# Fitting a minibinder to a glycerol dehydratase reactivase subunit

A surface that mixes exposed hydrocarbon with charged side chains and open backbone poses a chemical problem: a binder must cover the greasy parts without stripping water from polar groups it cannot pair. The site considered here, formed largely by helices and loops, belongs to a Clostridium protein of the glycerol dehydratase reactivase beta/small subunit family.

Target sequence: MIGNSVEIPCIFVCLNNTKEPLLREILAGIEEEGIPYKLKNIEFSDETMQRCIHSEAQNSKIGIAIGIMNSRIILQYSKLKEENPLINLKLNLYEKEKARIVGCNAARLYKIMPFKDIELVDVDVIEKVRASVISALDKLNIKIS

The binder has 63 residues, with two helices joined by an acidic loop.

Starting sequence: NIEFNLETLARIAVKIAKKILEELLEEDEEDEDEDDEKYKKILANRRDSIVKLVKRILKKLFN

Predicted complex (target, then binder):
Amino acid sequence: MIGNSVEIPCIFVCLNNTKEPLLREILAGIEEEGIPYKLKNIEFSDETMQRCIHSEAQNSKIGIAIGIMNSRIILQYSKLKEENPLINLKLNLYEKEKARIVGCNAARLYKIMPFKDIELVDVDVIEKVRASVISALDKLNIKIS
Amino acid sequence: NIEFNLETLARIAVKIAKKILEELLEEDEEDEDEDDEKYKKILANRRDSIVKLVKRILKKLFN
């Protein structure tokens, strides 16, 4: 007997009951990689999005959830910290390729395949890394001449 | 001043990247789950990305 009670692993794709133009590109990326997904309408705000999508990843059997709201896209894995999802980007509507890559990478995470490159150029992250580099050099007593 | 060659730069970049991963992303090599290939893949990808970024920053600082 085929296991009728066996749940098909799927990626949760979570919406906030709003029309999201980039959603189509995310779904196309997942479909390109051949992994099933489930659309879920979940109430969240800008302030609660990271928490809610992390919770959805934890409720997923495969641990993978995507959230999108106002072109902000989060890709989260259940074992990552809520504050540091795998991808957390705010895209403009013309960045369709990046949205598609997010979907591809969600599926590739499930398949344990190499991620497609996506520019994660967040000015805040770059500046935090630069500050950490400078701090580390100072602690190692290395001078910049 | 410390003399910078390729080996020294790489060693420093790896050390700094490890600290950044622990402080900014709250990741620790001790937390690696040997049975979770997805988690291992993410951590490896983040490490490689941060090392590359740190190397680029270091080169700019010492040019």

All structures here are computed, and the binding outcomes are calculated from them rather than measured. Each trial alters the reference, meaning the best design so far. Substitutions always refer to the binder.

## Trial 1: Tyr39Ile and Asn45Arg

In the binder's second helix, Tyr39 rests against target Leu80 and Asn45 against target Phe115. The variant's affinity is estimated to be far lower than that of the starting design, which remains the reference.

No reliable bound arrangement emerges, so contacts cannot explain the loss. A long, charged arginine may suit the surroundings of target Phe115 poorly, but neither substitution is tested alone.

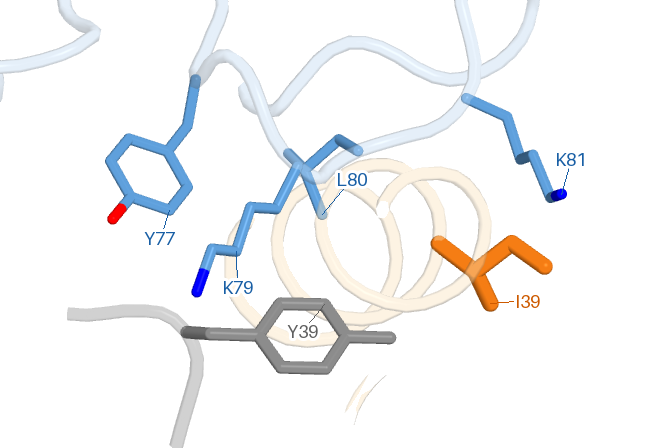
Tyr39Ile laid onto the earlier pose, with the old side chain gray, the new one orange, and target Tyr77, Lys79, Leu80 and Lys81 blue. Here and below, any dashes link polar atoms that lie close in one sampled model; only those that persist from model to model count as bonds in the text.

## Trial 2: Ile16Val and Arg46Ile

Ile16, in the first helix, touches target Val133 and Ala136. Arg46, in the second, meets target Leu80 and hydrogen bonds to the backbone of target Asn84 and Pro85. Predicted engagement of the target intensifies, and this variant becomes the reference.

The binder shifts, bringing Val16 to target Ser132 and Ile46 to target Leu109 and Phe115. Binder Glu23 and Leu24 gain backbone hydrogen bonds with target Lys81, while binder Asp36 leaves target Tyr77. Hydrocarbon meeting a nonpolar patch plausibly helps, though the two substitutions and the shift cannot be separated.

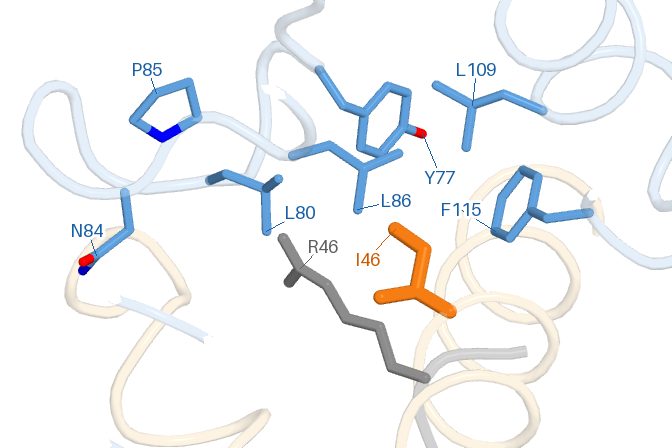
Arg46Ile among target Leu80, Asn84, Pro85, Leu109 and Phe115.

## Trial 3: Val16Asp and Lys38Leu

Val16 lies against target Ser132, while second-helix Lys38 touches target Tyr110 and hydrogen bonds to its backbone. The computed verdict is greatly reduced binding.

Asp16 gains a hydrogen bond to the serine, and Leu38 still touches the tyrosine but cannot bond to it. That lost bond, or the cost of dehydrating a carboxylate beside a largely nonpolar helix face, may outweigh the gain.

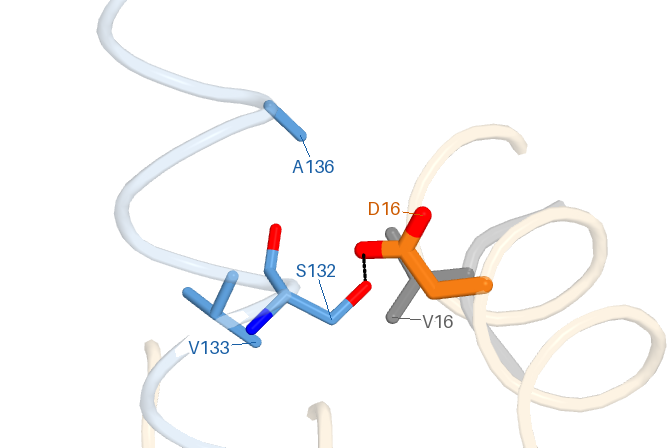
Val16Asp beside target Ser132, Val133 and Ala136.

## Trial 4: Val16Ile, Asn45Met, Leu53His and Arg56Lys

Val16 meets target Ser132, and Leu53 target Val129. Asn45 touches target Ile112 and bonds to the backbone of target Met113, while Arg56 lies on target Ile118 and forms a salt bridge with target Glu119. Affinity is estimated to be lower than that of the reference.

Ile16 and Met45 make broader nonpolar contact, but the backbone bond disappears, His53 moves to target Leu120, and Lys56 finds no lasting partner. Binder Ile46 also leaves target Leu109 and Phe115. The added packing apparently fails to repay these losses.

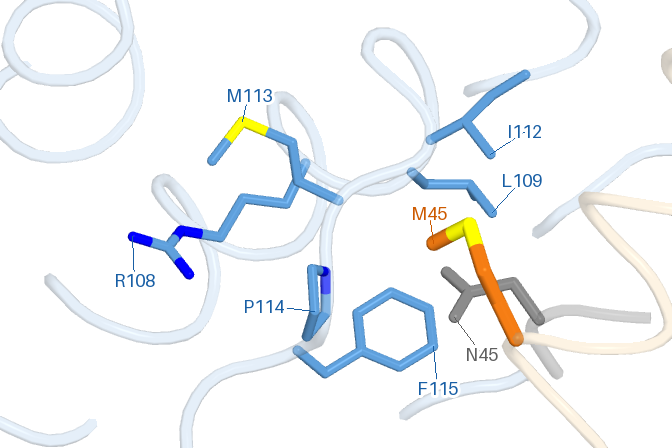
Asn45Met among target Leu109, Ile112, Met113 and Phe115.

## Trial 5: Ile12Lys, Ile42Met, Ile46Lys and Ile57Leu

These isoleucines all cover hydrophobic target residues: Ile12 covers Leu140; Ile42 covers Tyr77, Leu109 and Ile112; Ile46 covers Leu109 and Phe115; and Ile57 covers Val129. Modelled engagement wanes sharply.

The variant cannot be placed on the target with confidence. The lysines are the likeliest cause, since burying an unpaired charge is costly, but the milder substitutions may contribute.

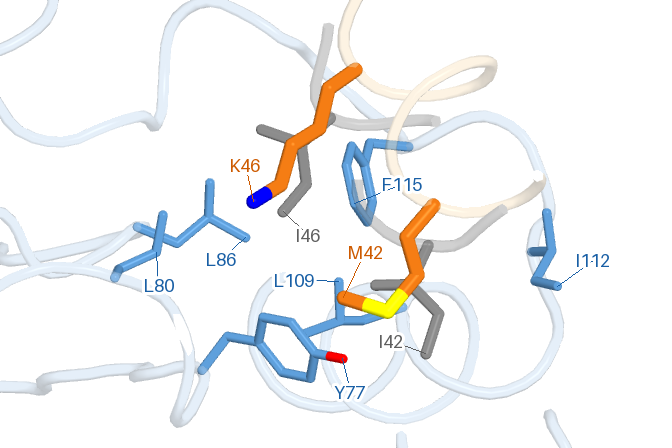
Ile46Lys and Ile42Met laid onto the earlier pose, near target Tyr77, Leu109, Ile112 and Phe115.

## Trial 6: Ile50Leu

Ile50, midway along the second helix, only grazes target Val129. The predicted verdict on Ile50Leu is improved binding, and it is carried forward.

Leu50 brushes target Val125 instead, and binder Leu53 gains contact with target Glu119. These small changes explain little. Leucine favors helices more than beta-branched isoleucine does, which may help this segment settle.

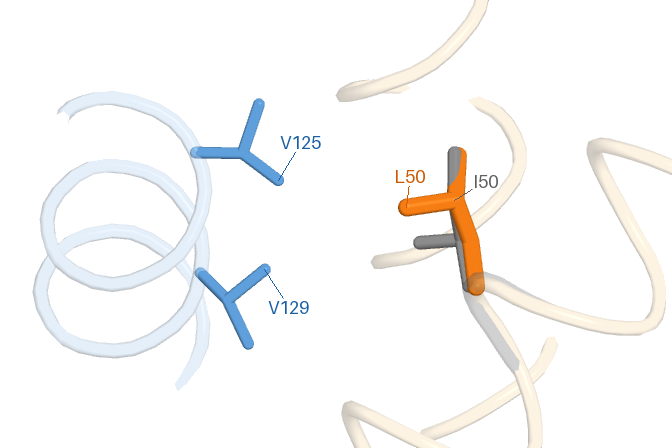
Ile50Leu near target Val125 and Val129.

## Trial 7: Thr8Asn, Ile12Tyr, Lys38Glu and Leu61Ile

Thr8 has no regular partner, Ile12 touches target Leu140, Lys38 bonds to the backbone of target Tyr110, and Leu61, near the binder's end, meets target Ile144. The variant's estimated affinity falls below that of the reference.

Asn8 stays free, Tyr12 adds target Ala136, and Ile61 keeps the same partner. Glu38 loses the tyrosine and only skims target Ile112. Glutamate cannot replace lysine as a hydrogen bond donor, which may account for part of the decline.

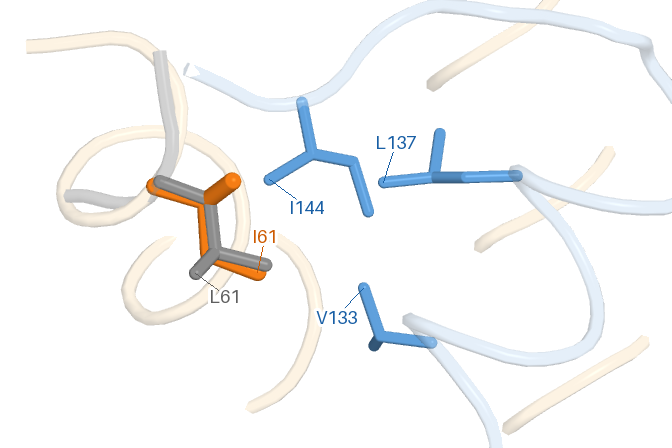
Leu61Ile with target Val133, Leu137 and Ile144.

## Trial 8: Tyr39Thr

Tyr39, early in the second helix, now leans on target Lys79. Engagement is predicted to intensify, and Thr39 joins the reference.

Threonine touches the same lysine, so the contacts leave the gain unexplained. An aromatic ring appears unnecessary here.

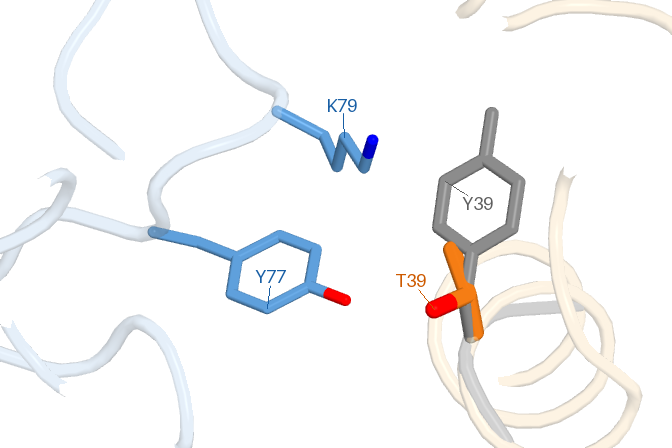
Tyr39Thr beside target Tyr77 and Lys79.

## Trial 9: Leu25Thr, Ser49Thr, Leu53Ile and Val54Ala

Loop residue Leu25 touches target Lys79. Along the second helix, Ser49, Leu53 and Val54 meet target Phe115, Glu119 and Val129, respectively. The modelled verdict is improved binding, and all four substitutions are kept.

Ile53 nestles among target Ile118, Val121, Ile126 and Val129, and Thr49 spans target Phe115 and Ile118. Thr25 and Ala54 make only glancing contact, and binder Lys60 loses its salt bridge to target Glu119. Better filling of the hydrophobic patch is a reasonable explanation, although no single substitution can take the credit.

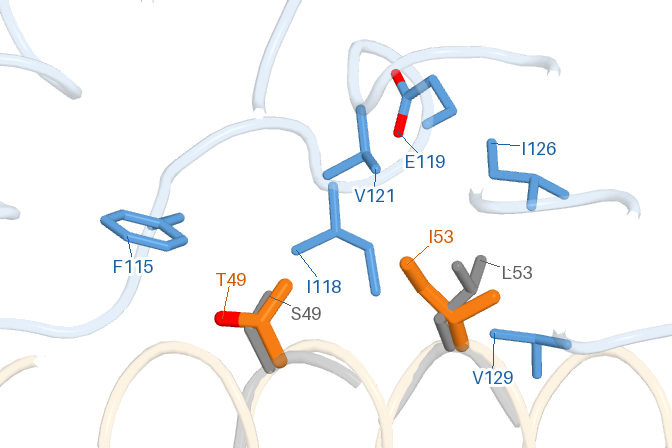
Leu53Ile and Ser49Thr against target Phe115, Ile118, Val121, Ile126 and Val129.

## Trial 10: Glu26Pro and Lys41Arg

Loop residue Glu26 hydrogen bonds to target His54, pairs backbones with target Lys79, and touches target Leu80 and Lys81. Second-helix Lys41 rests on target Ile112. Affinity is estimated to be close to that of the reference, which is retained.

Arg41 keeps the isoleucine contact, while Pro26 holds only target Lys81. Proline's rigidity may offset the lost bonds, or they may be worth little in competition with water.

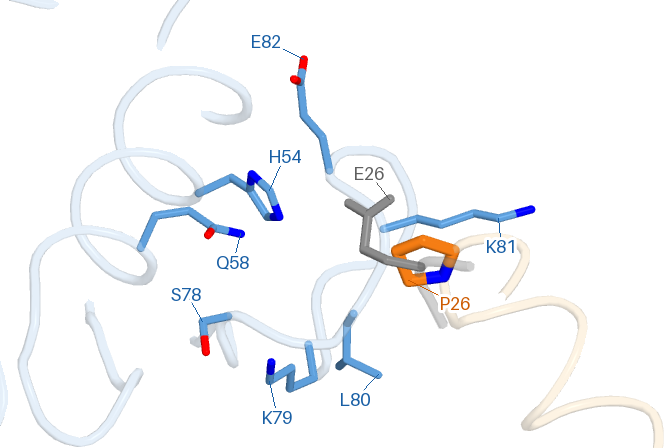
Glu26Pro near target His54, Lys79, Leu80 and Lys81.

## Trial 11: Lys15Ile and Asn45Leu

First-helix Lys15 makes no sustained contact, while Asn45 touches target Ile112 and bonds to the backbone of target Met113. Computed engagement persists essentially unchanged, so neither substitution is kept.

Ile15 remains unengaged. Leu45 spreads over target Leu109, Ile112, Met113 and Phe115, but the hydrogen bond goes, and binder Ile46 loses the phenylalanine. The gains and losses seem to cancel.

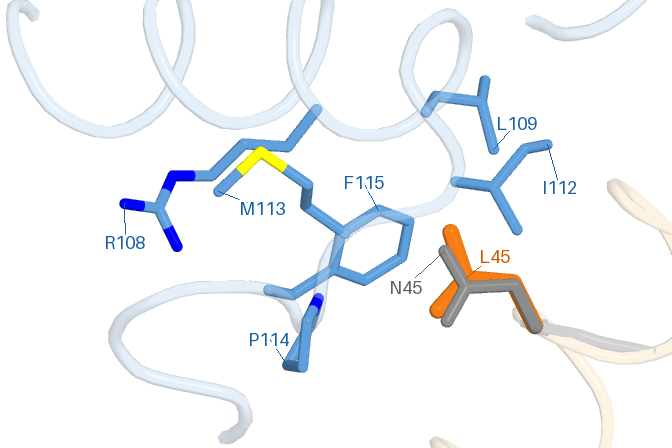
Asn45Leu among target Leu109, Ile112, Met113 and Phe115.

## Trial 12: Ile2Thr, Leu24Phe, Thr25Glu and Asn45Ser

Ile2 grazes target Ile142, and Thr25 target residues Lys79 to Lys81. Leu24, ending the first helix, pairs backbones with target Lys81 and touches target Asn84, Val125 and Lys128. Asn45 holds target Ile112 and Met113. The predicted verdict is reduced binding.

Phe24 and Glu25 preserve the earlier contacts, but Thr2 disengages and Ser45 lacks the backbone bond. Binder Ile46 and Thr49 both lose target Phe115. Serine, unlike leucine, offers little packing in exchange for that bond, which may contribute.

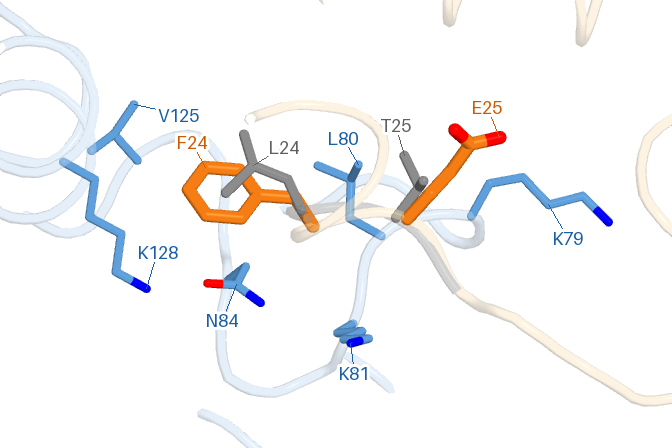
Leu24Phe and Thr25Glu near target Lys79, Lys81, Asn84, Val125 and Lys128.

## Trial 13: Lys41Arg

Lys41 lies across target Ile112. With this substitution alone, estimated affinity is close to that of the reference, and lysine stays.

Arg41 makes the same contact, probably because both side chains offer a hydrocarbon stem while leaving their charge in water.

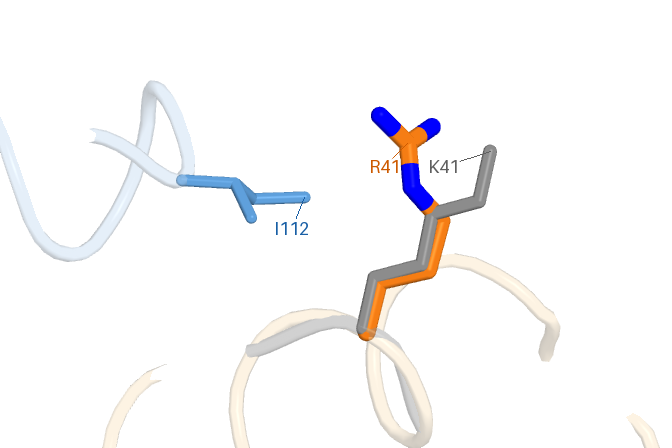
Lys41Arg beside target Ile112.

## Trial 14: Thr25Ala

Thr25 lightly touches target Lys79, Leu80 and Lys81. Engagement is expected to persist at about the same level, and the reference stands.

Ala25 skims the same residues, and binder Phe4 picks up target Ile142. Threonine's hydroxyl thus appears to contribute little.

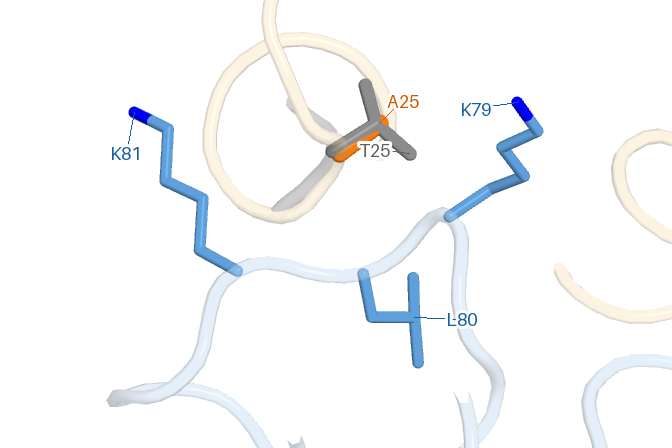
Thr25Ala alongside target Lys79, Leu80 and Lys81.

## Trial 15: Leu6Pro and Glu29Thr

Neither Leu6, early in the first helix, nor Glu29, in the loop, contacts the target consistently. The computed verdict is essentially unchanged binding, and neither substitution is adopted.

Pro6 stays clear of the target, and Thr29 just reaches target Lys79. Proline is often tolerated in a helix's first turn, which may explain its small effect.

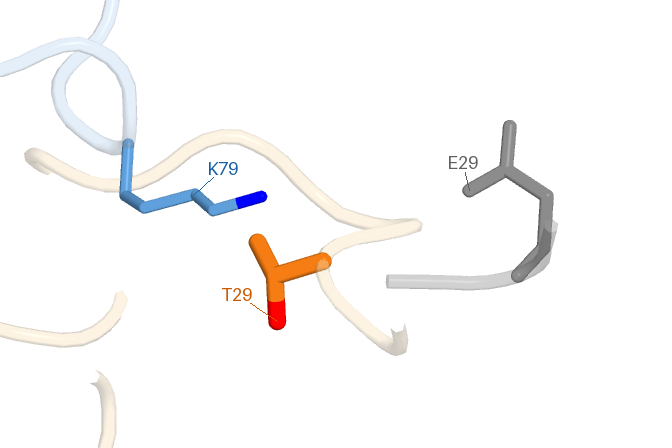
Glu29Thr near target Lys79, with the old binder laid onto the new pose.

## Trial 16: Lys38Arg

Lys38 bonds to the backbone of target Tyr110 and lies against that residue and target Ile112. The variant's affinity is estimated to be similar to that of the reference, so lysine remains.

Arg38 loses the isoleucine but preserves both interactions with the tyrosine. This fits a preference for a long hydrogen bond donor, which neither leucine nor glutamate supplies.

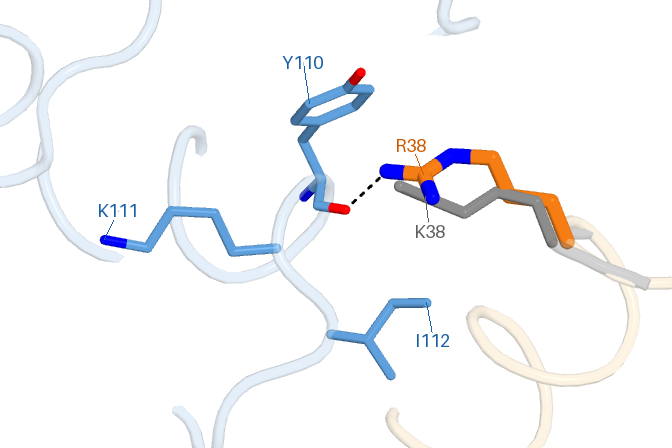
Lys38Arg with target Tyr110, Lys111 and Ile112.

## Trial 17: Ile12Arg, Asp31Gln, Asp35His and Ala54Ile

Ile12 covers target Leu140, loop residues Asp31 and Asp35 form salt bridges with target Lys79, and Ala54 grazes target Val129 and Val133. Predicted engagement wanes.

The salt bridges vanish, and Arg12 scarcely reaches the leucine. Ile54 presses on both valines, while binder Val16 loses them and target Ser132. Lost charge pairing, poorer nonpolar coverage and crowding could each play a part.

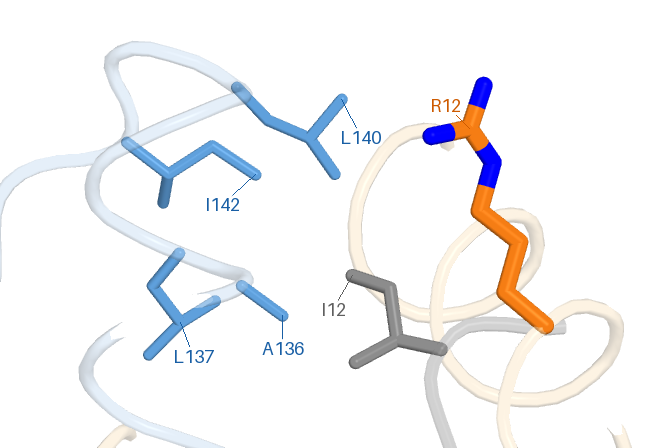
Ile12Arg near target Ala136, Leu137, Leu140 and Ile142.

## The resulting design

The best design comes from trial 9 and carries Ile16Val, Leu25Thr, Tyr39Thr, Arg46Ile, Ser49Thr, Ile50Leu, Leu53Ile and Val54Ala. Its interface is modelled confidently, and its predicted binding is far better than that of the starting design.

Final sequence: NIEFNLETLARIAVKVAKKILEELTEEDEEDEDEDDEKTKKILANIRDTLVKIAKRILKKLFN

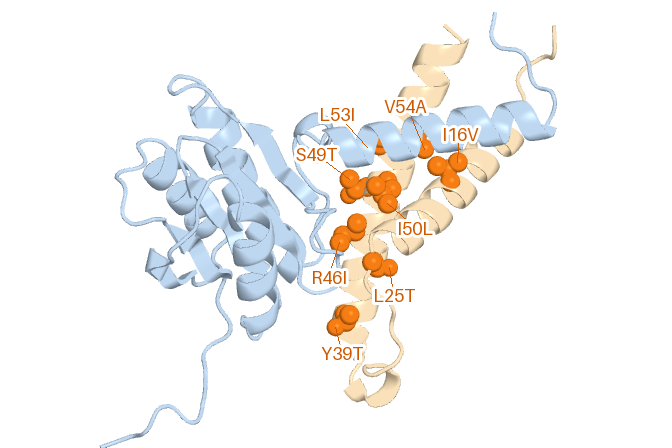
The final complex, with the target pale blue, the binder pale orange and side chains that differ from the start as orange spheres.

## What this target wants from a binder

The predictions favor a largely aliphatic face on the second helix. Binder Ile42 and Ile46 cover the patch around target Leu109, Ile53 sits between target Ile118 and Val129, and Ile57, Leu58, Leu61 and Phe62 extend the coverage toward target Ile144. Binder Ile12, Val16, Ile20 and Leu24 add nonpolar contact from the first helix. Threonine at 39 and leucine at 50 are each favored in isolation, for less evident reasons.

Around this core, the favored design has a long donor at 38, Arg56 facing target Glu119, loop acids near target Lys79, and backbone pairing with target Lys81. Position 45 appears to accept either asparagine's hydrogen bond or leucine's packing.

The predictions argue against charges at binder positions 12, 16 and 46, and against giving up the polar partners of 31, 35, 38 and 56, although these warnings all rest on combined substitutions.